# Side-chain recognition of a VRR-NUC endonuclease domain-containing protein

The target was a VRR-NUC endonuclease domain-containing protein from unclassified Caudoviricetes.

Target sequence: MATTPEGKVKAEVKKVLAQFGEHIDGFWPVPSGLGESHLDYVGCVDTPQGGRFFAIETKAPGKKPTPRQALRIENVKKAGGVVFVIDGTPKTDTVGQLFSWLKVVTSGGNS

Starting minibinder sequence: QFDYEYPNSRYYKLDDVSIVVKPVKEGKTKYANIFVSSKSDSLTQEEIFEKYKDDIEKIMKEHGVKEANVTVLTLYGLESFELKLN

Structure prediction before any mutation:
């Protein structure tokens, strides 16, 4: 399965999530094919400010969320969640954005 | 250490933020991704960007970077801002 461009992006995301595994509980919902559109990953990260819901949509480089996914993304944000769209493009480094966010939010409570 | 960090990245620690500069060389224009991480729960990404804009510009000058995408990361998410030096 690791031969697809999106599959390679998912593998990189999984490596990032694993590094923060002691702070995260989440899963990769199974695509239904019927009914609701799901983002690729949903989780909760333990922060000094409390648990924080976040979601990840992975894309092959250059691909964008569908209109249905974009609506889901906006609804999650309105509800107070954090959403990452990760496509592995080196110039934007969206994998690095996820890593950096997880690093800052899981750092100890005193600084 | 995660292997996703770029080898030419530079790290800066300021008062309430950590800054990572990730230079990207493209043609004549030197460009960078800059990540500004803050644990603030009281300031917006825009407020943090404005608060540290002068420091970010100094860092850009040190790296010979004329244009950057500055991403501010907080507990509540992230937002990006384009910053160009004159």
């Amino acid at each position: 399965m690791a031969t697809t461009p999106e599959g390679k992006v998912k593998a990189e995301v999984k490596k990032v999530l694993a590094q923060f595994g002691e702070h995260i509980d989440g899963f990769w919902p199974v695509p239904s094919g019927l009914g609701e559109s799901h983002l690729d990953y949903v989780g909760c990260v333990d922060t000094p400010q409390g648990g924080r819901f976040f979601a990840i949509e992975t894309k092959a480089p250059g691909k964008k969320p569908t209109p249905r996914q974009a609506l889901r993304i906006e609804n999650v944000k309105k509800a107070g969640g954090v959403v990452f769209v990760i496509d592995g493009t080196p110039k934007t480094d969206t994998v690095g954005q996820l890593f950096s966010w997880l690093k800052v939010v899981t750092s100890g409570g005193n600084s | 250490q995660f292997d996703y960090e770029y080898p030419n990245s530079r790290y800066y620690k300021l008062d309430d933020v950590s800054i990572v500069v990730k230079p990207v060389k493209e043609g004549k224009t030197k460009y960078a991704n800059i990540f500004v991480s803050s644990k603030s729960d009281s300031l917006t990404q825009e407020e943090i960007f404005e608060k540290y804009k002068d420091d970010i510009e100094k860092i850009m000058k040190e790296h010979g970077v004329k244009e950057a995408n500055v991403t501010v990361l907080t507990l509540y998410g992230l937002e990006s801002f384009e910053l160009k030096l004159n």

Nothing here was measured: every structure and every effect on binding is a computed prediction.

## The ends of the target's C-terminal helix

The first trial combined Glu5Pro, Lys39His and Asn69Phe in the binder. Loop residue Lys39 had rested against target Ser107, while Glu5 and Asn69 had no steady partners. The variant was predicted to bind more tightly and became the reference, the design on which subsequent trials were built. His39 packed against target Val104 and Gly109 and hydrogen-bonded to their backbones, Phe69 met target Thr92, and Pro5 made no steady contact. Either new ring may have helped, but their effects were not separated.

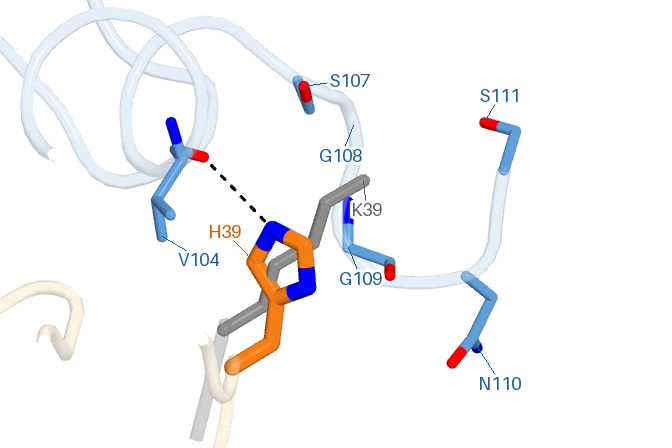
Lys39His near target Val104, Ser107 and Gly109, with the old side chain gray, the new one orange and target residues blue. In every panel, a dashed line is a polar contact in that particular model; a bond that most other predictions lack is treated as absent in the text.

## The binder's sheet and the loop at position 75

Trial 2 introduced Glu67Leu, Phe69Leu and Leu75Lys. Binder Glu67 had formed a salt bridge with target Lys91, Phe69 had touched Thr92, and Leu75 had lain against Gln49 and Val105, its backbone bonded to Arg52. Predicted binding was far weaker, and no reliable arrangement of the complex emerged. Removing a charge pair while placing a charge beside a valine may have contributed.

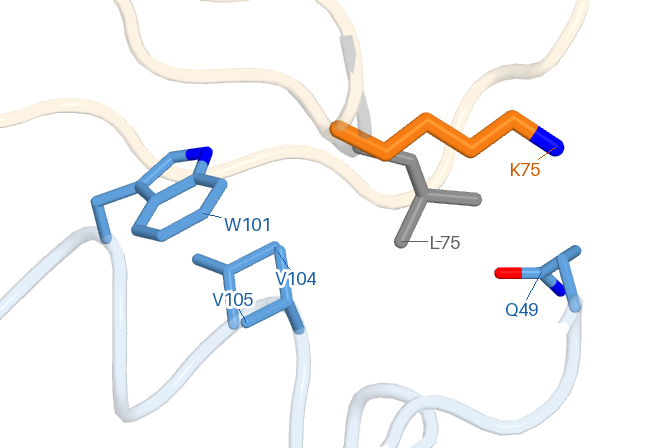
Leu75Lys beside target Gln49, Trp101 and Val105.

Trial 3 altered the sheet with Asn33Asp, Phe35Leu and Leu73Met. Binder Asn33 had touched target Asp93, Phe35 had covered Asp93, Gly96, Gln97 and Ser100, and Leu73 had met Ser100 and Trp101. This design was predicted to bind much more weakly. Met73 kept its partners and Asp33 bonded to the backbone of target Asp93, but Leu35 reached only Gln97. A flat ring probably suits the shallow surface at a helical glycine, and neighboring aspartates may also have repelled each other.

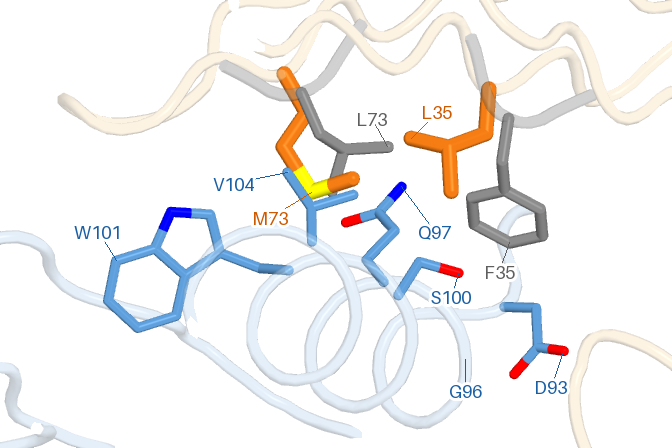
Leu73Met and Phe35Leu against target Gly96, Gln97, Ser100 and Trp101.

Aromatic side chains entered in trial 4 through Ser37Trp, Thr74Phe and Leu75Tyr. Binder Ser37 had grazed target Val104, Thr74 had bonded through its backbone to Trp101, and Leu75 had packed on Gln49 and Val105. The result was predicted to bind more weakly. Trp37 now packed on target Val104, Phe74 kept the backbone bond, and Tyr75 added bonds to Trp101 and Gly108. However, binder His39 lost its bond to Val104, so the extra bulk may have disturbed an existing fit.

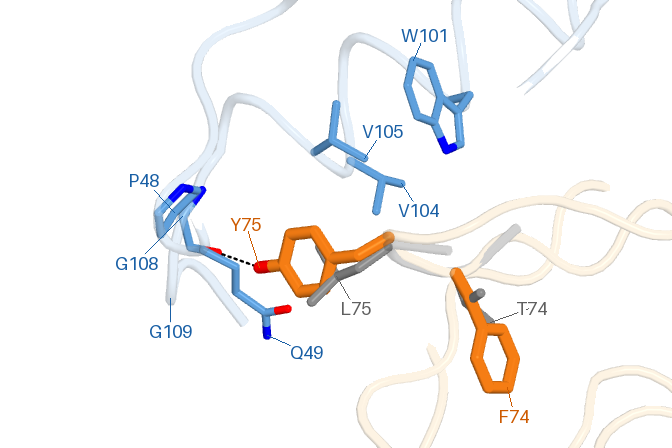
Leu75Tyr and Thr74Phe near target Gln49, Trp101, Val105 and Gly108.

Trial 5 tested Leu78Pro alone, at a binder strand position that had touched target Phe84 and Gln97. Predicted binding was about the same, and the reference was kept. Pro78 still met Phe84, but both it and binder Ser80 lost contact with Gln97, apparently at little cost in this setting.

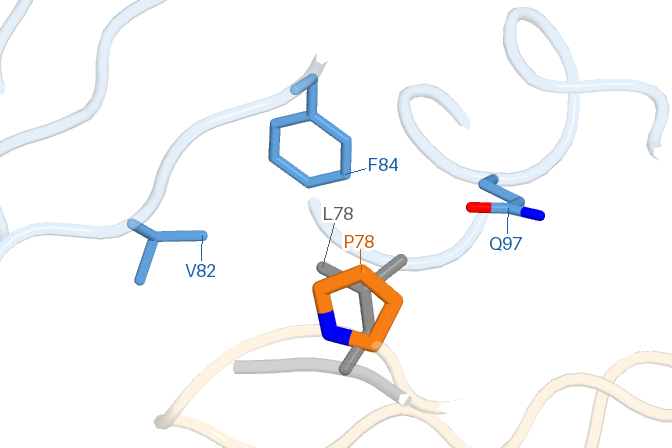
Leu78Pro beside target Val82, Phe84 and Gln97.

In trial 6 the replacements were Leu73Phe, Leu75Arg and Glu82Ala. Binder Leu73 had rested on target Ser100 and Trp101, Leu75 on Gln49 and Val105, and Glu82 had only brushed Lys91. The variant was predicted to bind far more weakly, and the complex could not be modelled with confidence. Crowding at Trp101, or a positive charge near target Arg52, could have been responsible.

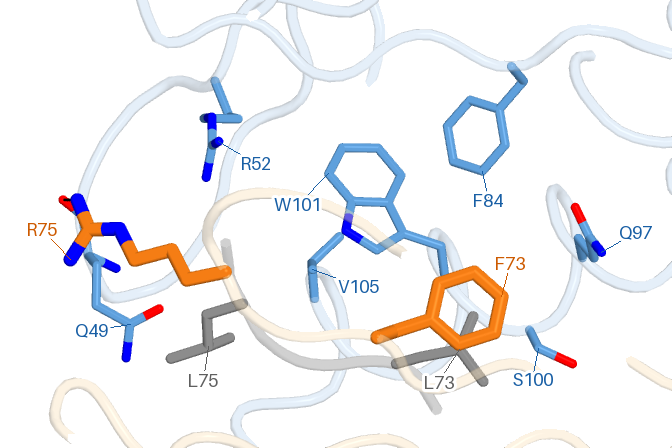
Leu75Arg and Leu73Phe among target Gln49, Arg52, Ser100 and Trp101.

## The patch at target Phe99 and the loop at Lys91

Trial 7 made one replacement, Tyr6Leu, in the binder's N-terminal loop. The tyrosine had packed on target Phe99 and hydrogen-bonded to the backbone of Gly96. The design was predicted to bind more tightly and became the reference. Leu6 gave up the bond but stayed on Phe99. Binder Pro5 now reached target Val95, and Tyr4 shifted from Val95 and Phe99 to Glu12. A smaller nonpolar side chain probably let the loop settle more favorably.

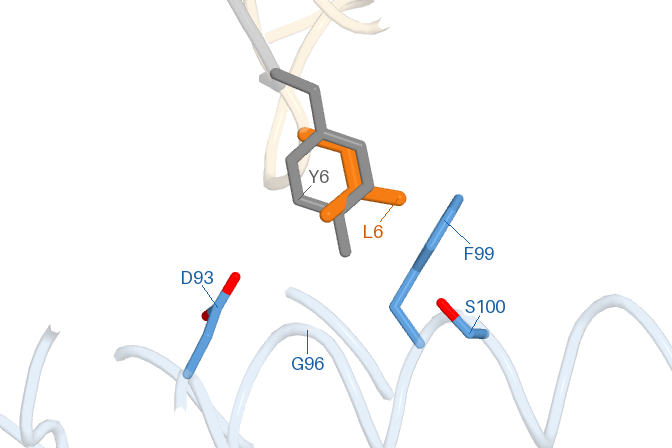
Tyr6Leu beside target Gly96 and Phe99.

Trial 8 brought together Ser18Arg, Tyr31Asp and Phe69Gln. Binder Ser18 had lacked a steady partner, Tyr31 had packed on target Lys91 and bonded to its backbone, and Phe69 had covered Thr92. Weaker binding was predicted. Gln69 bonded to the backbone of target Thr92, but Arg18 and Asp31 made no lasting contact. This loop may favor aromatic packing over small polar groups, even an acid that might have paired with its lysine.

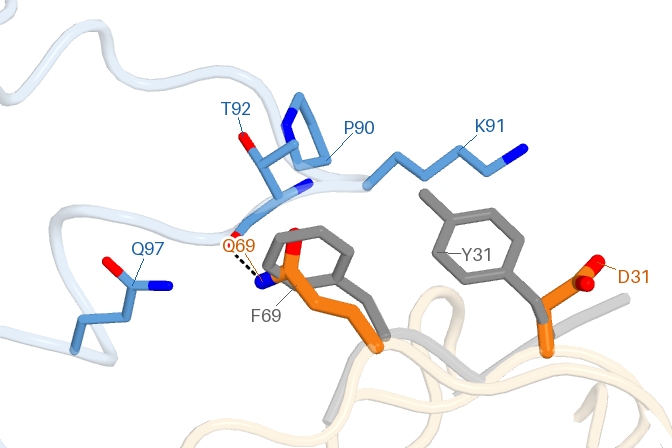
Phe69Gln and Tyr31Asp near target Pro90, Lys91 and Thr92.

Trial 9 joined Lys13Glu, Phe35Leu and Gly77Asp. Binder Lys13 had skimmed target Asn110, Gly77 had skimmed Val82 and Trp101, and Phe35 had spanned the surface from Asp93 to Ser100. The design was predicted to bind much more weakly, with no dependable binding orientation. Loss of the ring was again a plausible cause, although an aspartate beside nonpolar target residues could also have been costly.

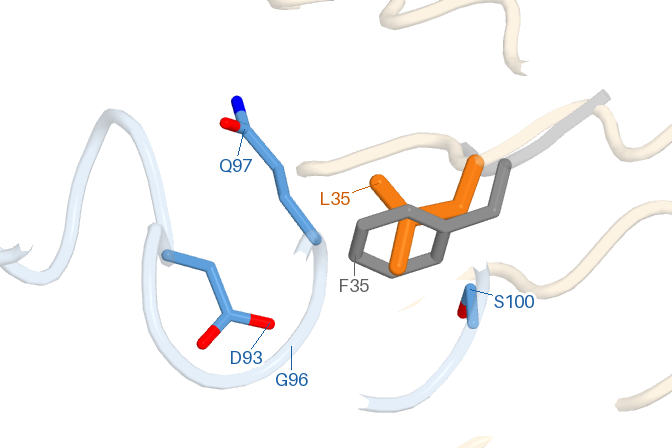
Phe35Leu over target Asp93, Gly96, Gln97 and Ser100.

## The rim at target Val104 and the strand at Phe84

Trial 10 paired two reversions, His39Lys and Phe69Asn, with Leu75Pro. Binder His39 had engaged target Val104 and Gly109, Phe69 had touched Thr92, and Leu75 had met Gln49 and Val105. Predicted binding fell sharply. Lys39 returned to target Ser107, while Asn69 and Pro75 made only glancing contacts. Packing thinned at separate sites, which probably added up.

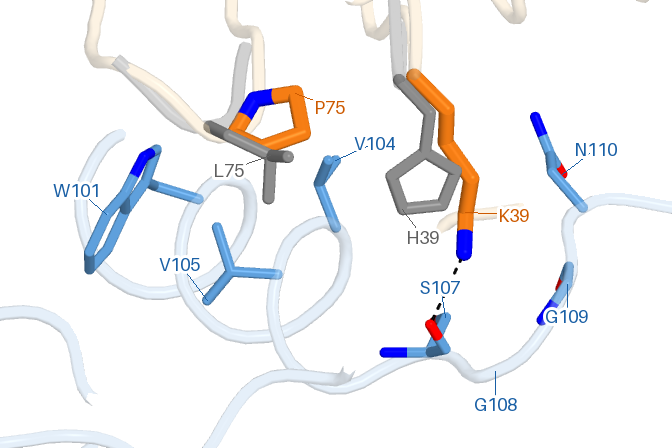
His39Lys and Leu75Pro near target Trp101, Val104, Val105 and Ser107.

Trial 11 repeated Leu78Pro on the reference that now carried Leu6. As before, binder Leu78 had touched target Phe84 and Gln97. This time the variant was predicted to bind more weakly. Pro78 retained only Phe84, and binder Tyr4 and Pro5 left target Glu12 and Val95. Proline cannot donate a backbone hydrogen bond and may have strained the strand; its cost seemed to depend on the rest of the design.

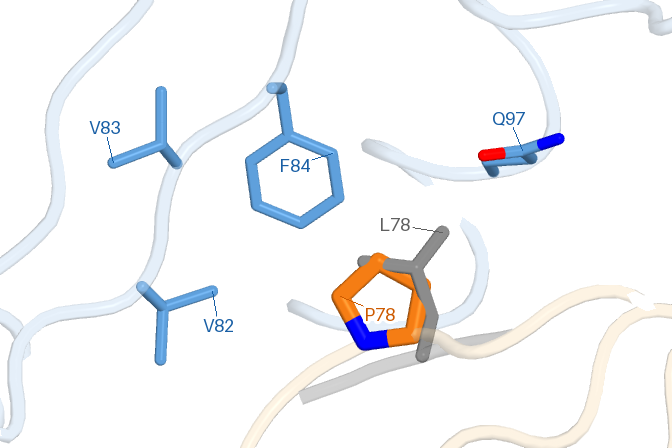
Leu78Pro next to target Val82, Phe84 and Gln97.

## The binder's N-terminal loop and position 78

Trial 12 tested Leu6Lys alone, where the binder's leucine had lain on target Phe99. The lysine variant was predicted to bind more weakly. Lys6 held no steady contact, and binder Tyr4 moved from target Glu12 and Lys15 back to Phe99. The charged side chain presumably preferred water to this aromatic surface.

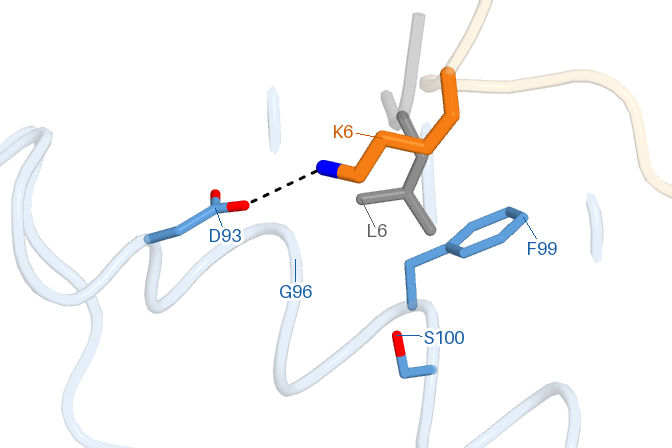
Leu6Lys near target Gly96 and Phe99.

Tyr4Trp, Lys13Gln and Leu78Glu made up trial 13. Binder Tyr4 had hydrogen-bonded to target Glu12 and packed on it, Lys15 and Val16; Lys13 had brushed Asn110, and Leu78 had met Phe84 and Gln97. Much weaker binding was predicted. Trp4 lay on target Phe99, which binder Pro5 no longer touched, Gln13 had no partner, and Glu78 kept only Phe84. A rearranged loop and a charge against a nonpolar ring were both plausible penalties.

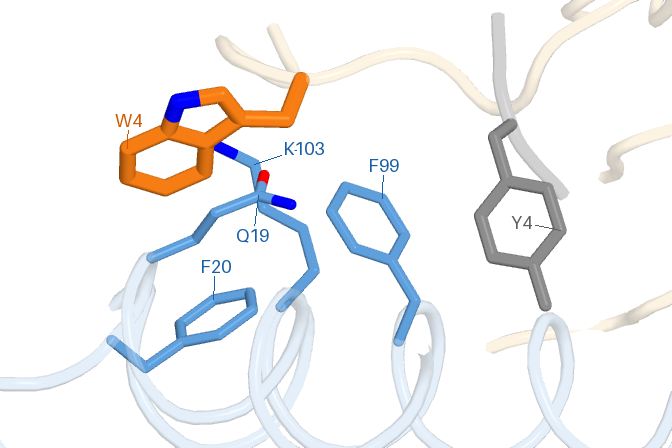
Tyr4Trp near target Gln19, Phe99 and Lys103, with the old binder laid onto the new pose.

Trial 14 combined Asp16Phe, Leu75Lys and Leu78Phe. Binder Asp16 had grazed target Asn110, Leu75 had packed on Gln49 and Val105, and Leu78 on Phe84 and Gln97. The design was predicted to bind more weakly. Phe16 found no partner, Phe78 added target Val82, and Lys75 kept Gln49 but lost Val105. A lysine at 75 thus still allowed a complex to be modelled, though it probably suited the valine poorly.

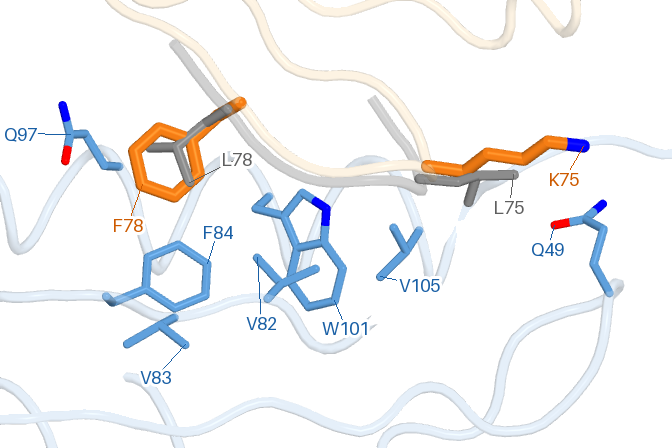
Leu75Lys and Leu78Phe near target Gln49, Val82, Phe84 and Val105.

Trial 15 set Leu78Phe alongside Val17Ala and Lys22Phe. Binder Val17 had made no steady contact, Lys22 had formed a salt bridge with target Asp93, and Leu78 had touched Phe84 and Gln97. This variant, too, was predicted to bind more weakly. Phe78 again reached target Val82, but neither Ala17 nor Phe22 engaged the target. The lost salt bridge was a likely cost, although the larger ring at 78 could not be excluded.

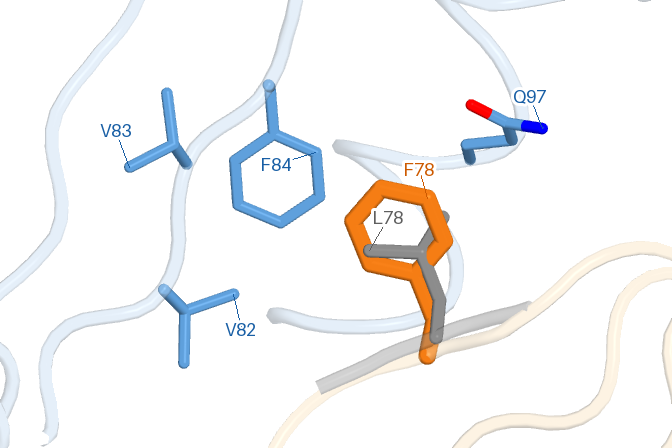
Leu78Phe against target Val82, Phe84 and Gln97.

## The edges near target Gln49, Lys103 and Lys91

Trial 16 introduced Ser18Glu, Asp41Leu and Ser42Thr at binder positions with no steady target contact. The design was predicted to bind more tightly and became the reference. Leu41 packed on target Gln49, Glu18 lay just within reach of Lys103, and Thr42 stayed free. Binder Leu75 gained packing on target Thr47 and Arg52, and Glu82 paired with Lys91. A wider nonpolar patch and better charge matching may both have helped.

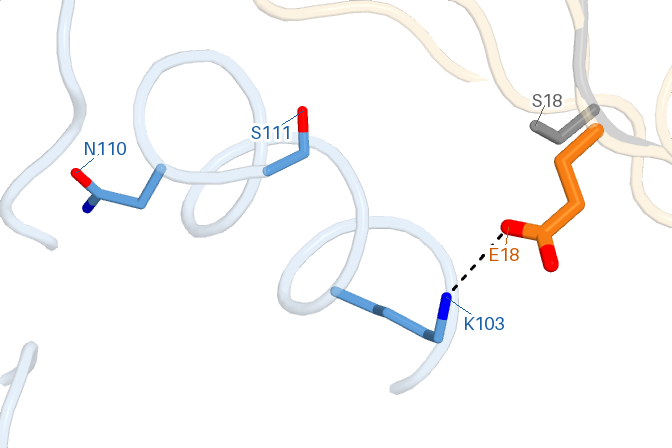
Ser18Glu near target Lys103, Asn110 and Ser111.

Trial 17 applied Pro5Ala, Glu18Ile and Leu75Asp. Binder Pro5 had covered target Val95 and Phe99, Glu18 had brushed Lys103, and Leu75 had nestled among Thr47, Gln49, Arg52 and Val105. Predicted binding was far weaker. Ala5 and Asp75 kept only marginal contacts, and Ile18 had none. Aspartate formed no salt bridge with target Arg52, suggesting that this site needed nonpolar filling more than an opposite charge.

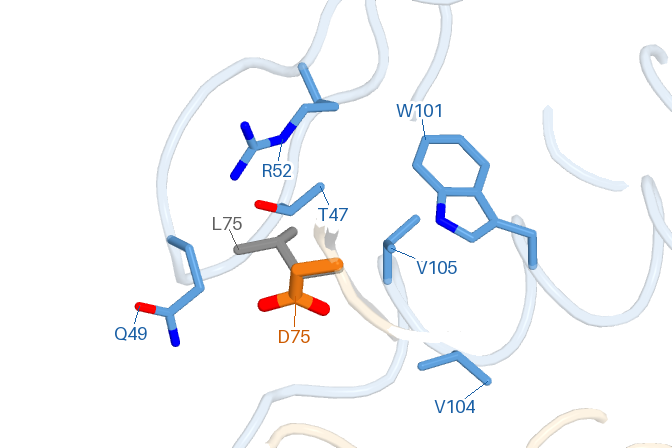
Leu75Asp among target Thr47, Gln49, Arg52 and Val105.

Trial 18 comprised Tyr4Glu, Glu18Trp and Asn33Tyr. Binder Tyr4 had rested on target Lys15, Glu18 had skimmed Lys103, and Asn33 had touched Asp93 while bonding to the backbone of Lys91. The variant was predicted to bind much more weakly. Glu4 and Trp18 found no steady partners. Tyr33 packed on target Lys91 and Thr92, while binder Tyr31 and Phe69 lost those contacts, so the new ring may have displaced its neighbors.

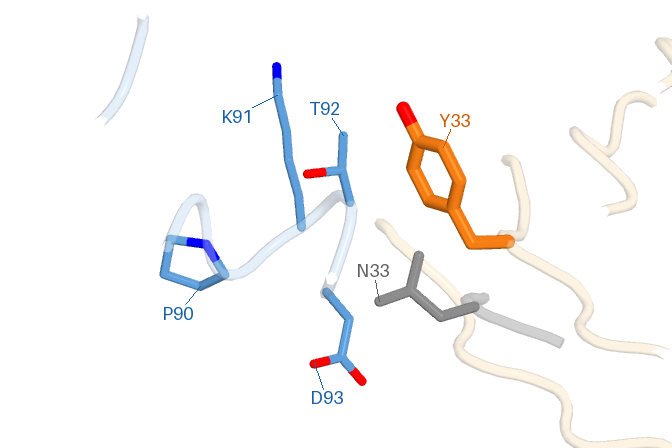
Asn33Tyr beside target Lys91, Thr92 and Asp93.

## The interface as a whole

The best design was that of trial 16, carrying Glu5Pro, Tyr6Leu, Ser18Glu, Lys39His, Asp41Leu, Ser42Thr and Asn69Phe. It was predicted to bind far more tightly than the starting binder, with a confidently modelled interface.

Final sequence: QFDYPLPNSRYYKLDDVEIVVKPVKEGKTKYANIFVSSHSLTLTQEEIFEKYKDDIEKIMKEHGVKEAFVTVLTLYGLESFELKLN

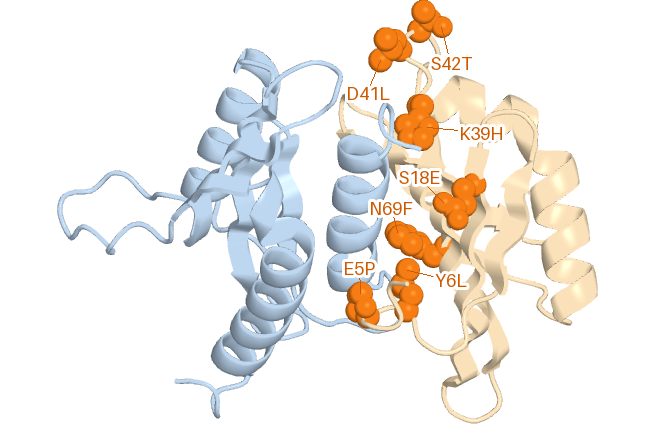
The final complex, with the target pale blue, the binder pale orange and side chains that differ from the start as orange spheres.

The predictions favored nonpolar coverage of the target's C-terminal helix and its flanks. On the binder, this meant Pro5 and Leu6 at target Phe99, the flat ring of Phe35 over Gly96, and Leu73 against Trp101. Leu75 filled the site between target Gln49, Arg52 and Val105, with Leu41 also on Gln49, and Leu78 rested on Phe84.

Around this core, the favored design used binder His39 to bond to the target backbone at the helix end, and Tyr31, a compact Asn33 and Phe69 to hold the loop from Lys91 to Asp93. Its salt bridges joined binder Lys22 to target Asp93, and binder Glu67 and Glu82 to target Lys91.

The predictions disfavored lysine at binder position 6 and gave proline no advantage at 78. Designs that shrank Phe35, removed the Lys22 salt bridge, or put a charge, proline or tyrosine at 75 were all predicted to bind more weakly. Those replacements always came with others, so the individual evidence was firmest at positions 6 and 78.